The site on this target, a SPOR domain-containing protein from Paenacidovorax monticola, poses a problem of mixed chemistry. Its strands expose valines and aromatic rings beside arginines and glutamines, and its loops are largely polar, so an antibody Fv has to cover greasy patches without stranding the charges between them. All structures and outcomes here are model predictions, not experimental results.

Target: MQAKRYYITVGVFADGANARKVDKQLRQAKLPTQVQTVGTNKGEYTRVRAGPFRKASEARAAARRIRAMGLEAVVFQQR

Starting Fv: VH: EVQLVQSGAEVKKPGASVKVSCKASGFTSTDDEVHWVRQRPGQGLEWIGWINLSSGDTMFDPKFQGKARITVDASISTAYLELSRLRSDDTAVYYCSRVSLAYWGQGTLVTVSS VL: AVVMTQTPLSLPVTLGQPASISCKSSQSVLFSKKVNLLNWFQQRPGQSPKRLIYLASNRDSGVPDRFSGSGSGTDFTLKISRVEAEDLGVYYCWQDFLTPYTFGQGTKLEIK

Predicted complex (target, then binder):
């Protein structure tokens, strides 16, 4: 019995510096963030997620704020 | 050089619990998640879940929700998978992995038999 | 959950010849019209899996260039341009876009 968690995929960047810039933007907007390196060779392919959020409404509101910053936002949930 | 080293094989009776460890070395960042993957004898790979190393947040495949627990002791760079109420069909090799499954531990065989 | 379907499930090959493995997902794994969160793995007999390809087409470090990945959205292909004896094993696709993250059933590559 675990509370549902929602996340938002914000970007997957070939340049880790761009991922860190986006991570900083999200943190300055007081959004929770998670960053994951996905590549092991040339470059620093890096995924940025926002979350977790406990409610679907919180995730949707955060996604709208992220899109307003000119960023992509794809909401997904723990099922 | 990065490395994931898992604890040794376990033999358990049905109803018991097991805790498998996964010690990381050579990794330089906590911008990552530790994943656990199961492989039952003669079968394919099954994703169990992850723990985010920065936040401690966990995510599970629904079929492992309530069965599996994932934790980390950051002081010794070690992740754990705990399985409860073991059944014979929990017999499998359990792998830990990092960087979206780029790096894998050697696997830990857990055998559940009467 | 996103279902990953591999074909064929068993692939007998002759050394030196090409091999091709298909992976189809029940839902798109394409993010932002550009990034496919699709991975390919090799598991040799008795060994841990090894990642070959991430983001549909990027080879991991140390993976021979005879391996290539292609496709987008729901349809993906792993190709081996010239099969070598060391390529024997089982190959899996895996998506890490939508939880739960899911593997295909595996394709066993067998040398004739």

Numbering is sequential along each chain, not by an antibody scheme. Binder residues are marked heavy or light, and unmarked ones belong to the target. Each step is compared with the reference, the best design up to that point.

We begin with heavy Tyr103→Thr + light Phe31→Tyr. The tyrosine, in CDR-H3, rests on Thr40, while the CDR-L1 phenylalanine covers Thr9, Val10, Gly11, Glu72 and Val74. The variant is likely a far poorer binder than the reference. It yields no reliable pose, so there are no new contacts to read. A hydroxyl may be awkward to bury on that largely nonpolar patch, but shortening heavy 103 could also be responsible.

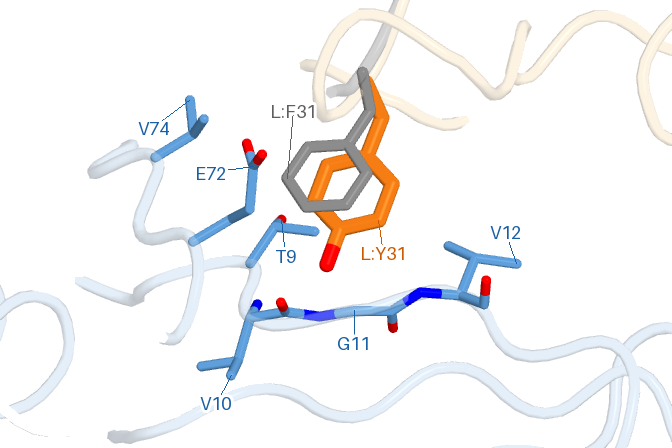
Light Phe31→Tyr laid onto the reference pose near Thr9, Gly11, Glu72 and Val74, with the old side chain gray, the new one orange and target residues blue. Each close-up shows one of several predicted models, with close polar atoms joined by dashes; some don't hold up in repeat predictions, and the text doesn't count them.

Next is light Val35→Tyr + light Tyr54→Thr. The CDR-L1 valine touches Val12, and the framework tyrosine lies against Gly39 and Tyr45 while hydrogen-bonding to Asn41. The predicted effect on binding is a sharp reduction, and the complex cannot be placed with confidence. Threonine probably cannot span the surface that a ring covers, though this pair does not separate the edits.

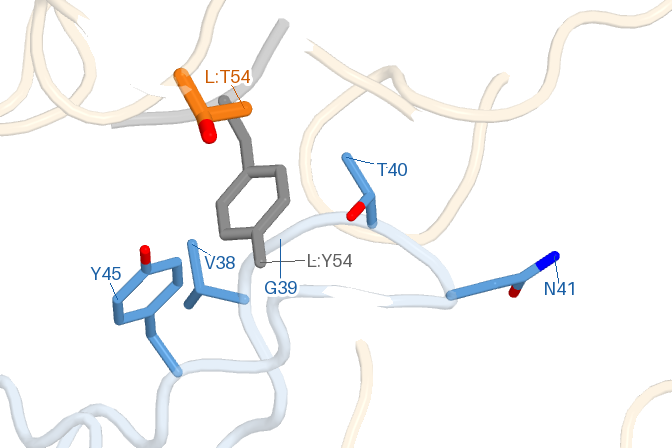
Light Tyr54→Thr beside Gly39, Asn41 and Tyr45.

Light Leu55→Pro + light Ser61→Gly alters CDR-L2, where the leucine contacts Val12 and Tyr45 and the serine only grazes Thr40 and Asn41. In the model, association is strongly disfavored relative to the reference, with no dependable pose. Proline restricts the backbone and glycine loosens it, so a change in loop shape may compound the loss of the leucine.

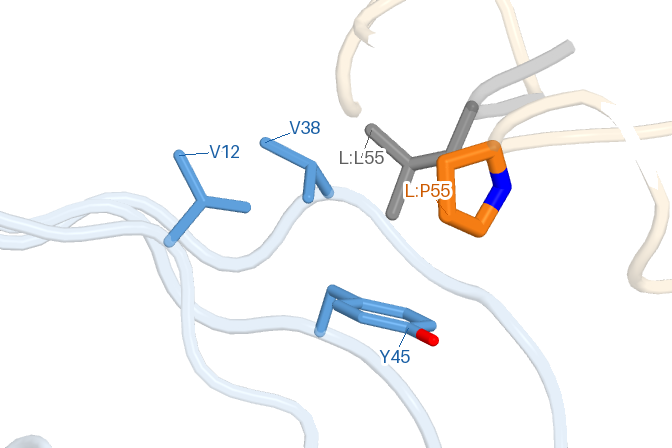
Light Leu55→Pro with Val12, Val38 and Tyr45.

Heavy Asp57→Tyr + light Phe31→Arg replaces the same CDR-L1 ring and a CDR-H2 aspartate that salt-bridges Arg5, hydrogen-bonds to Tyr7 and touches Pro52. Introducing these edits is predicted to lower binding steeply, and no convincing complex emerges. Either is a plausible cause, since one removes an acid from an arginine and the other brings a charge onto a mostly nonpolar patch.

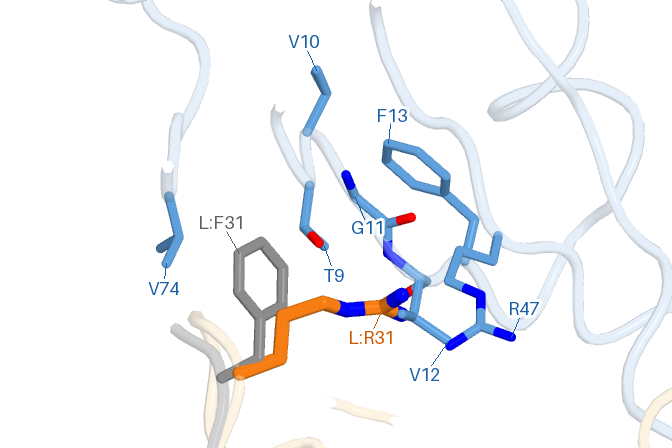
Light Phe31→Arg laid onto the reference pose among Thr9, Gly11, Val12, Arg47 and Val74.

In heavy Glu33→Tyr + heavy Asp57→Asn, the Arg5 partner changes along with a CDR-H1 glutamate that pairs with Arg49 and both packs against and hydrogen-bonds to Gln36. The computed result is much weaker binding, with the pose undetermined. Neither replacement is charged, and giving up both salt bridges on an arginine-rich face is a reasonable explanation.

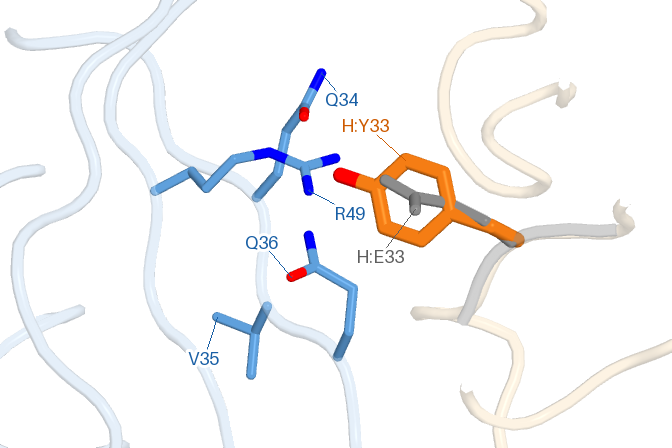
Heavy Glu33→Tyr laid onto the reference pose near Gln34, Gln36 and Arg49.

The following step, heavy Asp57→Glu + light Tyr101→Phe, lengthens the acid facing Arg5 and removes a CDR-L3 hydroxyl from a residue at the fringe of Arg47 and Arg49. The complex is likely far looser than with the reference, and its geometry is uncertain. Charge is conserved, so the reach of the aspartate may matter, or the hydroxyl may do more than its marginal contacts suggest.

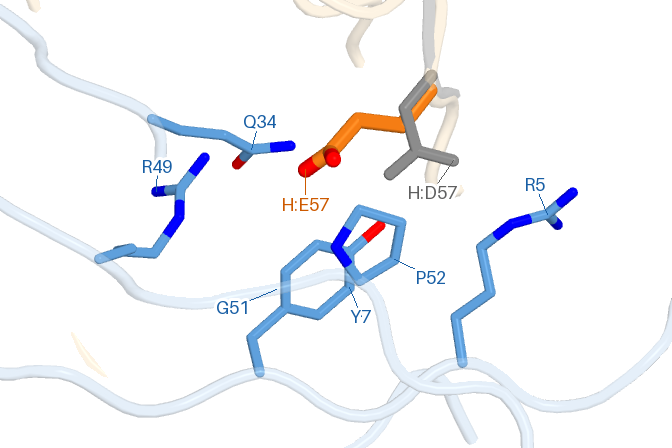
Heavy Asp57→Glu laid onto the reference pose beside Arg5, Tyr7, Gln34 and Pro52.

Heavy Asp31→Leu + heavy Asn52→Gln works along a target strand. The CDR-H1 aspartate sits against Val35 and makes a main-chain hydrogen bond with Thr37, and the CDR-H2 asparagine touches Gln34. This is likely a much poorer binder than the reference, without a trustworthy pose. Bulkier side chains could upset the close approach to the strand, but we cannot say which does so.

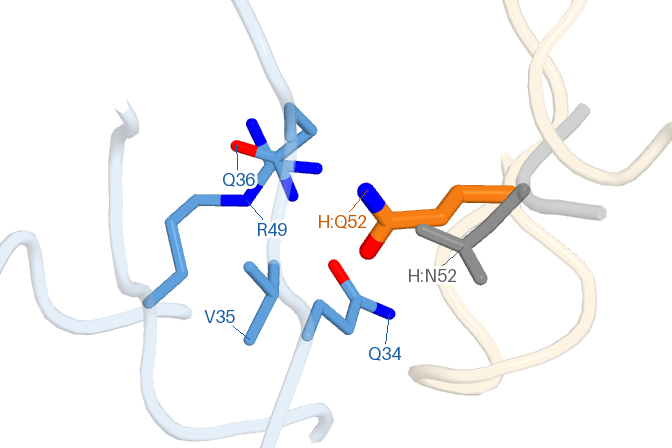
Heavy Asn52→Gln laid onto the reference pose next to Gln34, Val35 and Gln36.

Light Tyr54→Trp, alone, enlarges the ring that meets Gly39, Asn41 and Tyr45. What this does to predicted binding is essentially nothing, and the reference stays. The indole keeps those partners, including the Asn41 hydrogen bond, and reaches Val38 and Lys42. Light Phe97 picks up Thr9 while light Leu55 loses Val12. There seems to be room for a larger aromatic, with gains and losses roughly cancelling.

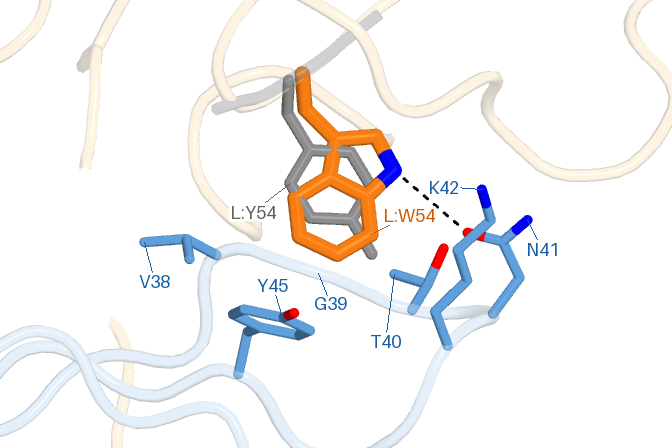
Light Tyr54→Trp with Val38, Gly39, Asn41, Lys42 and Tyr45.

Light Phe97→Trp enlarges a CDR-L3 ring that rests on Val74. Association is computed to be heavily disfavored against the reference, and no credible pose is found. Here the loss belongs to a single edit, and the likeliest reading is that the fused ring is too bulky for this spot.

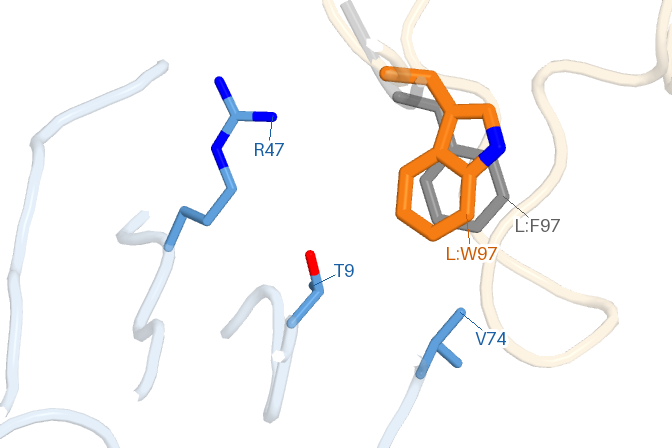
Light Phe97→Trp near Thr9, Arg47 and Val74.

Light Tyr54→Phe + light Phe97→Tyr takes a hydroxyl from the ring bonded to Asn41 and adds one to the ring on Val74. The pair is expected to raise binding, and it becomes the reference. Light Phe54 packs against Gly39, Asn41 and Tyr45 without the hydrogen bond, and light Tyr97 merely brushes Thr9 and Val74. Elsewhere, light Asn58 now bonds to Tyr45 and light Tyr101 to Arg49, while heavy Gln65 lets go of Gln78, and heavy Tyr103 and light Asp60 leave Thr40. The benefit may come from a resettling of the interface, and neither edit can claim it alone.

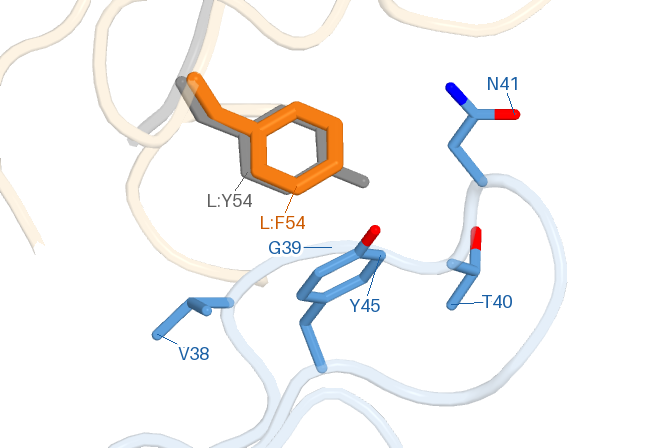
Light Tyr54→Phe against Gly39, Thr40, Asn41 and Tyr45.

Heavy Val99→Phe changes a CDR-H3 residue in contact with Thr37 and Val38. The computation gives tighter binding, and the edit is carried forward. The ring keeps Thr37 and trades Val38 for Asn41, which heavy Tyr103 now also touches and hydrogen-bonds; heavy Gln65 reaches Gln2. Better coverage of the Asn41 loop apparently outweighs several losses: Arg49 parts from heavy Glu33 and heavy Trp50, and Val10 from light Phe31.

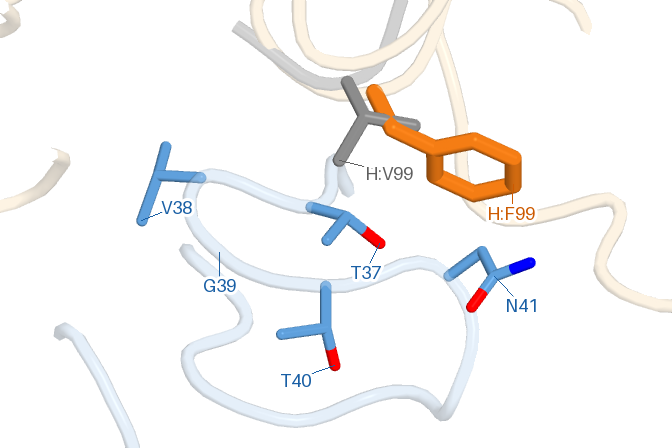
Heavy Val99→Phe along the target segment from Thr37 to Asn41.

Heavy Phe99→Leu + light Leu37→Pro replaces that ring on Thr37 and Asn41, together with a CDR-L1 leucine on Val38. The modelled complex is likely much looser than with the reference and has no settled pose. Since the smaller valine supported a pose at heavy 99, I suspect the proline, which could distort its loop, although neither edit is tested alone.

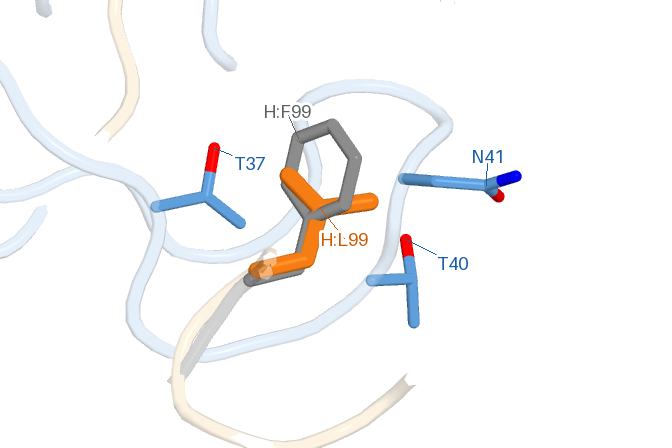
Heavy Phe99→Leu laid onto the reference pose near Thr37, Thr40 and Asn41.

Light Val35→Tyr + light Pro100→Glu revisits the valine on Val12 and changes a CDR-L3 proline that is only just within reach of Arg79. This is likely a better binder than the reference, and it takes over that role. The tyrosine spans Val12 and Tyr45, and the glutamate hydrogen-bonds to Gln78. Heavy Glu33 regains its Arg49 salt bridge, heavy Ser54 bonds to the Val35 backbone, and the main chain of light Tyr97 switches from Arg49 to Arg47. Both new side chains could contribute. The result also points to light Tyr54→Thr as the trouble in the second step, though the background has since changed.

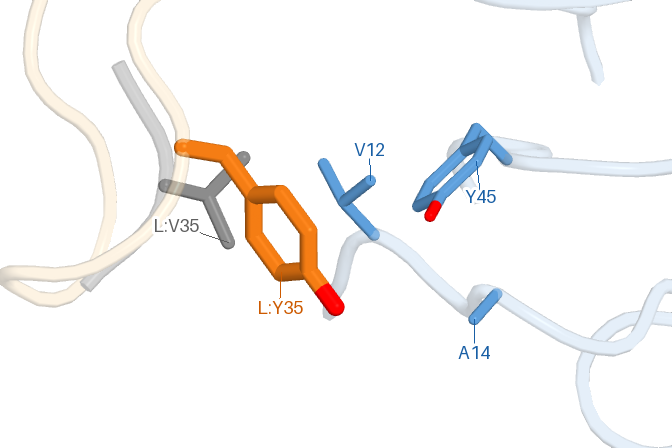
Light Val35→Tyr beside Val12, Ala14 and Tyr45.

Heavy Asp31→Asn neutralizes the residue that lies against Val35 and pairs backbone to backbone with Thr37. Predicted binding is essentially unchanged, so the reference stands. Asparagine preserves both contacts and adds another hydrogen bond to Thr37, which suggests that shape and main-chain placement count for more than charge here.

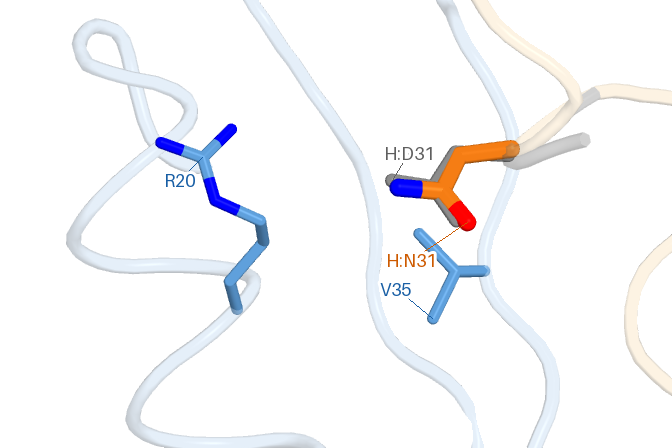
Heavy Asp31→Asn with Arg20 and Val35.

Heavy Asp32→Leu changes the neighbor, whose main chain hydrogen-bonds to that of Val35. Association is predicted to be disfavored relative to the reference. Leucine packs against Val35, but the backbone bond goes, as do the contacts of heavy Asp31 with Val35 and Thr37 and the bond from heavy Asn52 to the Val35 backbone. The new side chain seems to buy a hydrophobic contact by pulling the loop out of register with the strand.

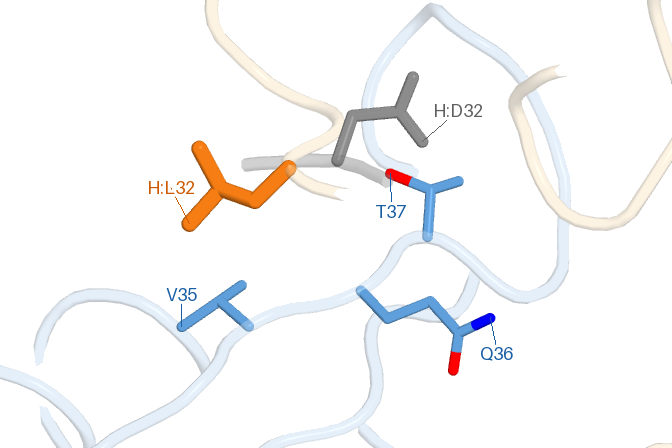
Heavy Asp32→Leu next to Val35, Gln36 and Thr37.

Heavy Asp32→Tyr + light Ser32→Asn changes that same partner of Val35 and a CDR-L1 serine bonded to Glu72. Introducing the pair should lower binding greatly, according to the model. Yet the tyrosine keeps the backbone bond, packs on Gln34 and Val35 and hydrogen-bonds to Asp23, the asparagine retains Glu72, and heavy Ser100 gains a bond to Gln36. As with leucine, heavy Asp31 and heavy Asn52 lose their hold on Val35, and heavy Asp31 exchanges its main-chain pairing with Thr37 for other contacts there. That shared disturbance may be the cause, but the contacts do not account for so large a drop.

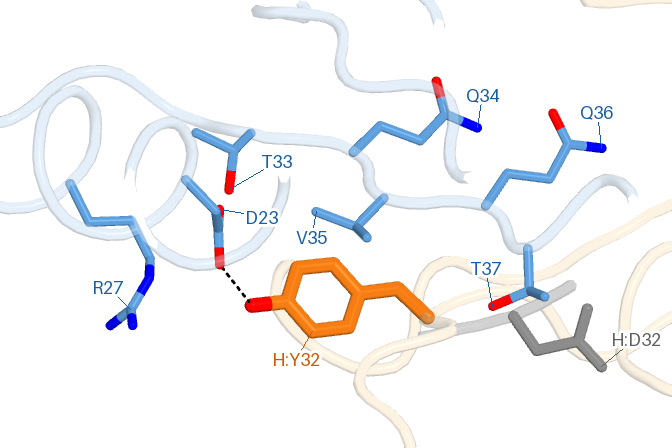
Heavy Asp32→Tyr among Asp23, Gln34, Val35 and Thr37.

Light Tyr35→His puts a smaller ring in place of the one spanning Val12 and Tyr45. The computed result is unaltered binding, and the reference is retained. Histidine keeps both contacts and adds a hydrogen bond to the Val12 backbone, so either ring appears able to cover this patch.

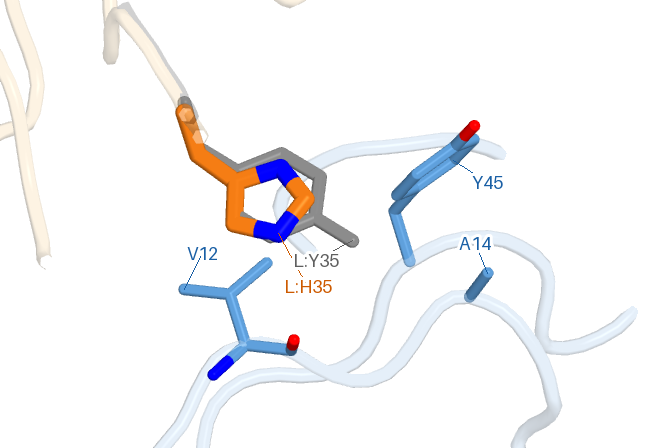
Light Tyr35→His with Val12, Ala14 and Tyr45.

The best design overall carries heavy Val99→Phe + light Val35→Tyr + light Tyr54→Phe + light Phe97→Tyr + light Pro100→Glu. It is predicted to bind far better than the starting Fv, with a confidently modelled interface.

Final Fv: VH: EVQLVQSGAEVKKPGASVKVSCKASGFTSTDDEVHWVRQRPGQGLEWIGWINLSSGDTMFDPKFQGKARITVDASISTAYLELSRLRSDDTAVYYCSRFSLAYWGQGTLVTVSS VL: AVVMTQTPLSLPVTLGQPASISCKSSQSVLFSKKYNLLNWFQQRPGQSPKRLIFLASNRDSGVPDRFSGSGSGTDFTLKISRVEAEDLGVYYCWQDYLTEYTFGQGTKLEIK

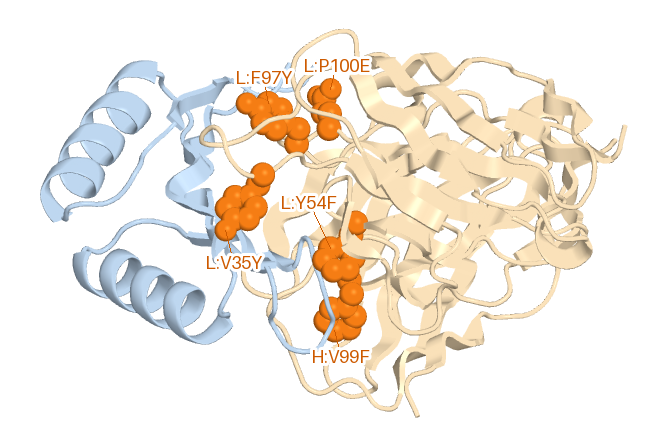
The whole final complex, with the target pale blue, the binder pale orange and side chains that differ from the start as orange spheres.

For this target, the predictions favor aromatic cover over the Thr37 to Tyr45 segment and around Val12: phenylalanine at heavy 99, a ring at light 54, and tyrosine or histidine at light 35. Light 97 accommodates phenylalanine or tyrosine, but tryptophan is best avoided. Along the Val35 strand, they favor short polar residues that preserve backbone pairing, with aspartate or asparagine at heavy 31 and aspartate at heavy 32, where leucine or tyrosine displaces neighboring contacts.

The favored design also sets heavy Asp57 against Arg5, heavy Glu33 against Arg49 and light Glu100 against Gln78, keeps light Phe31 over Thr9, Gly11 and Val74, and offers CDR-L3 backbone and light Tyr101 to Arg47 and Arg49. These side chains were only changed in pairs, so the case for keeping each is less direct, as is the case against proline at light 37 or 55. Throughout, added contacts alone are a poor guide, and the models favor filling out the interface while leaving its backbone register intact.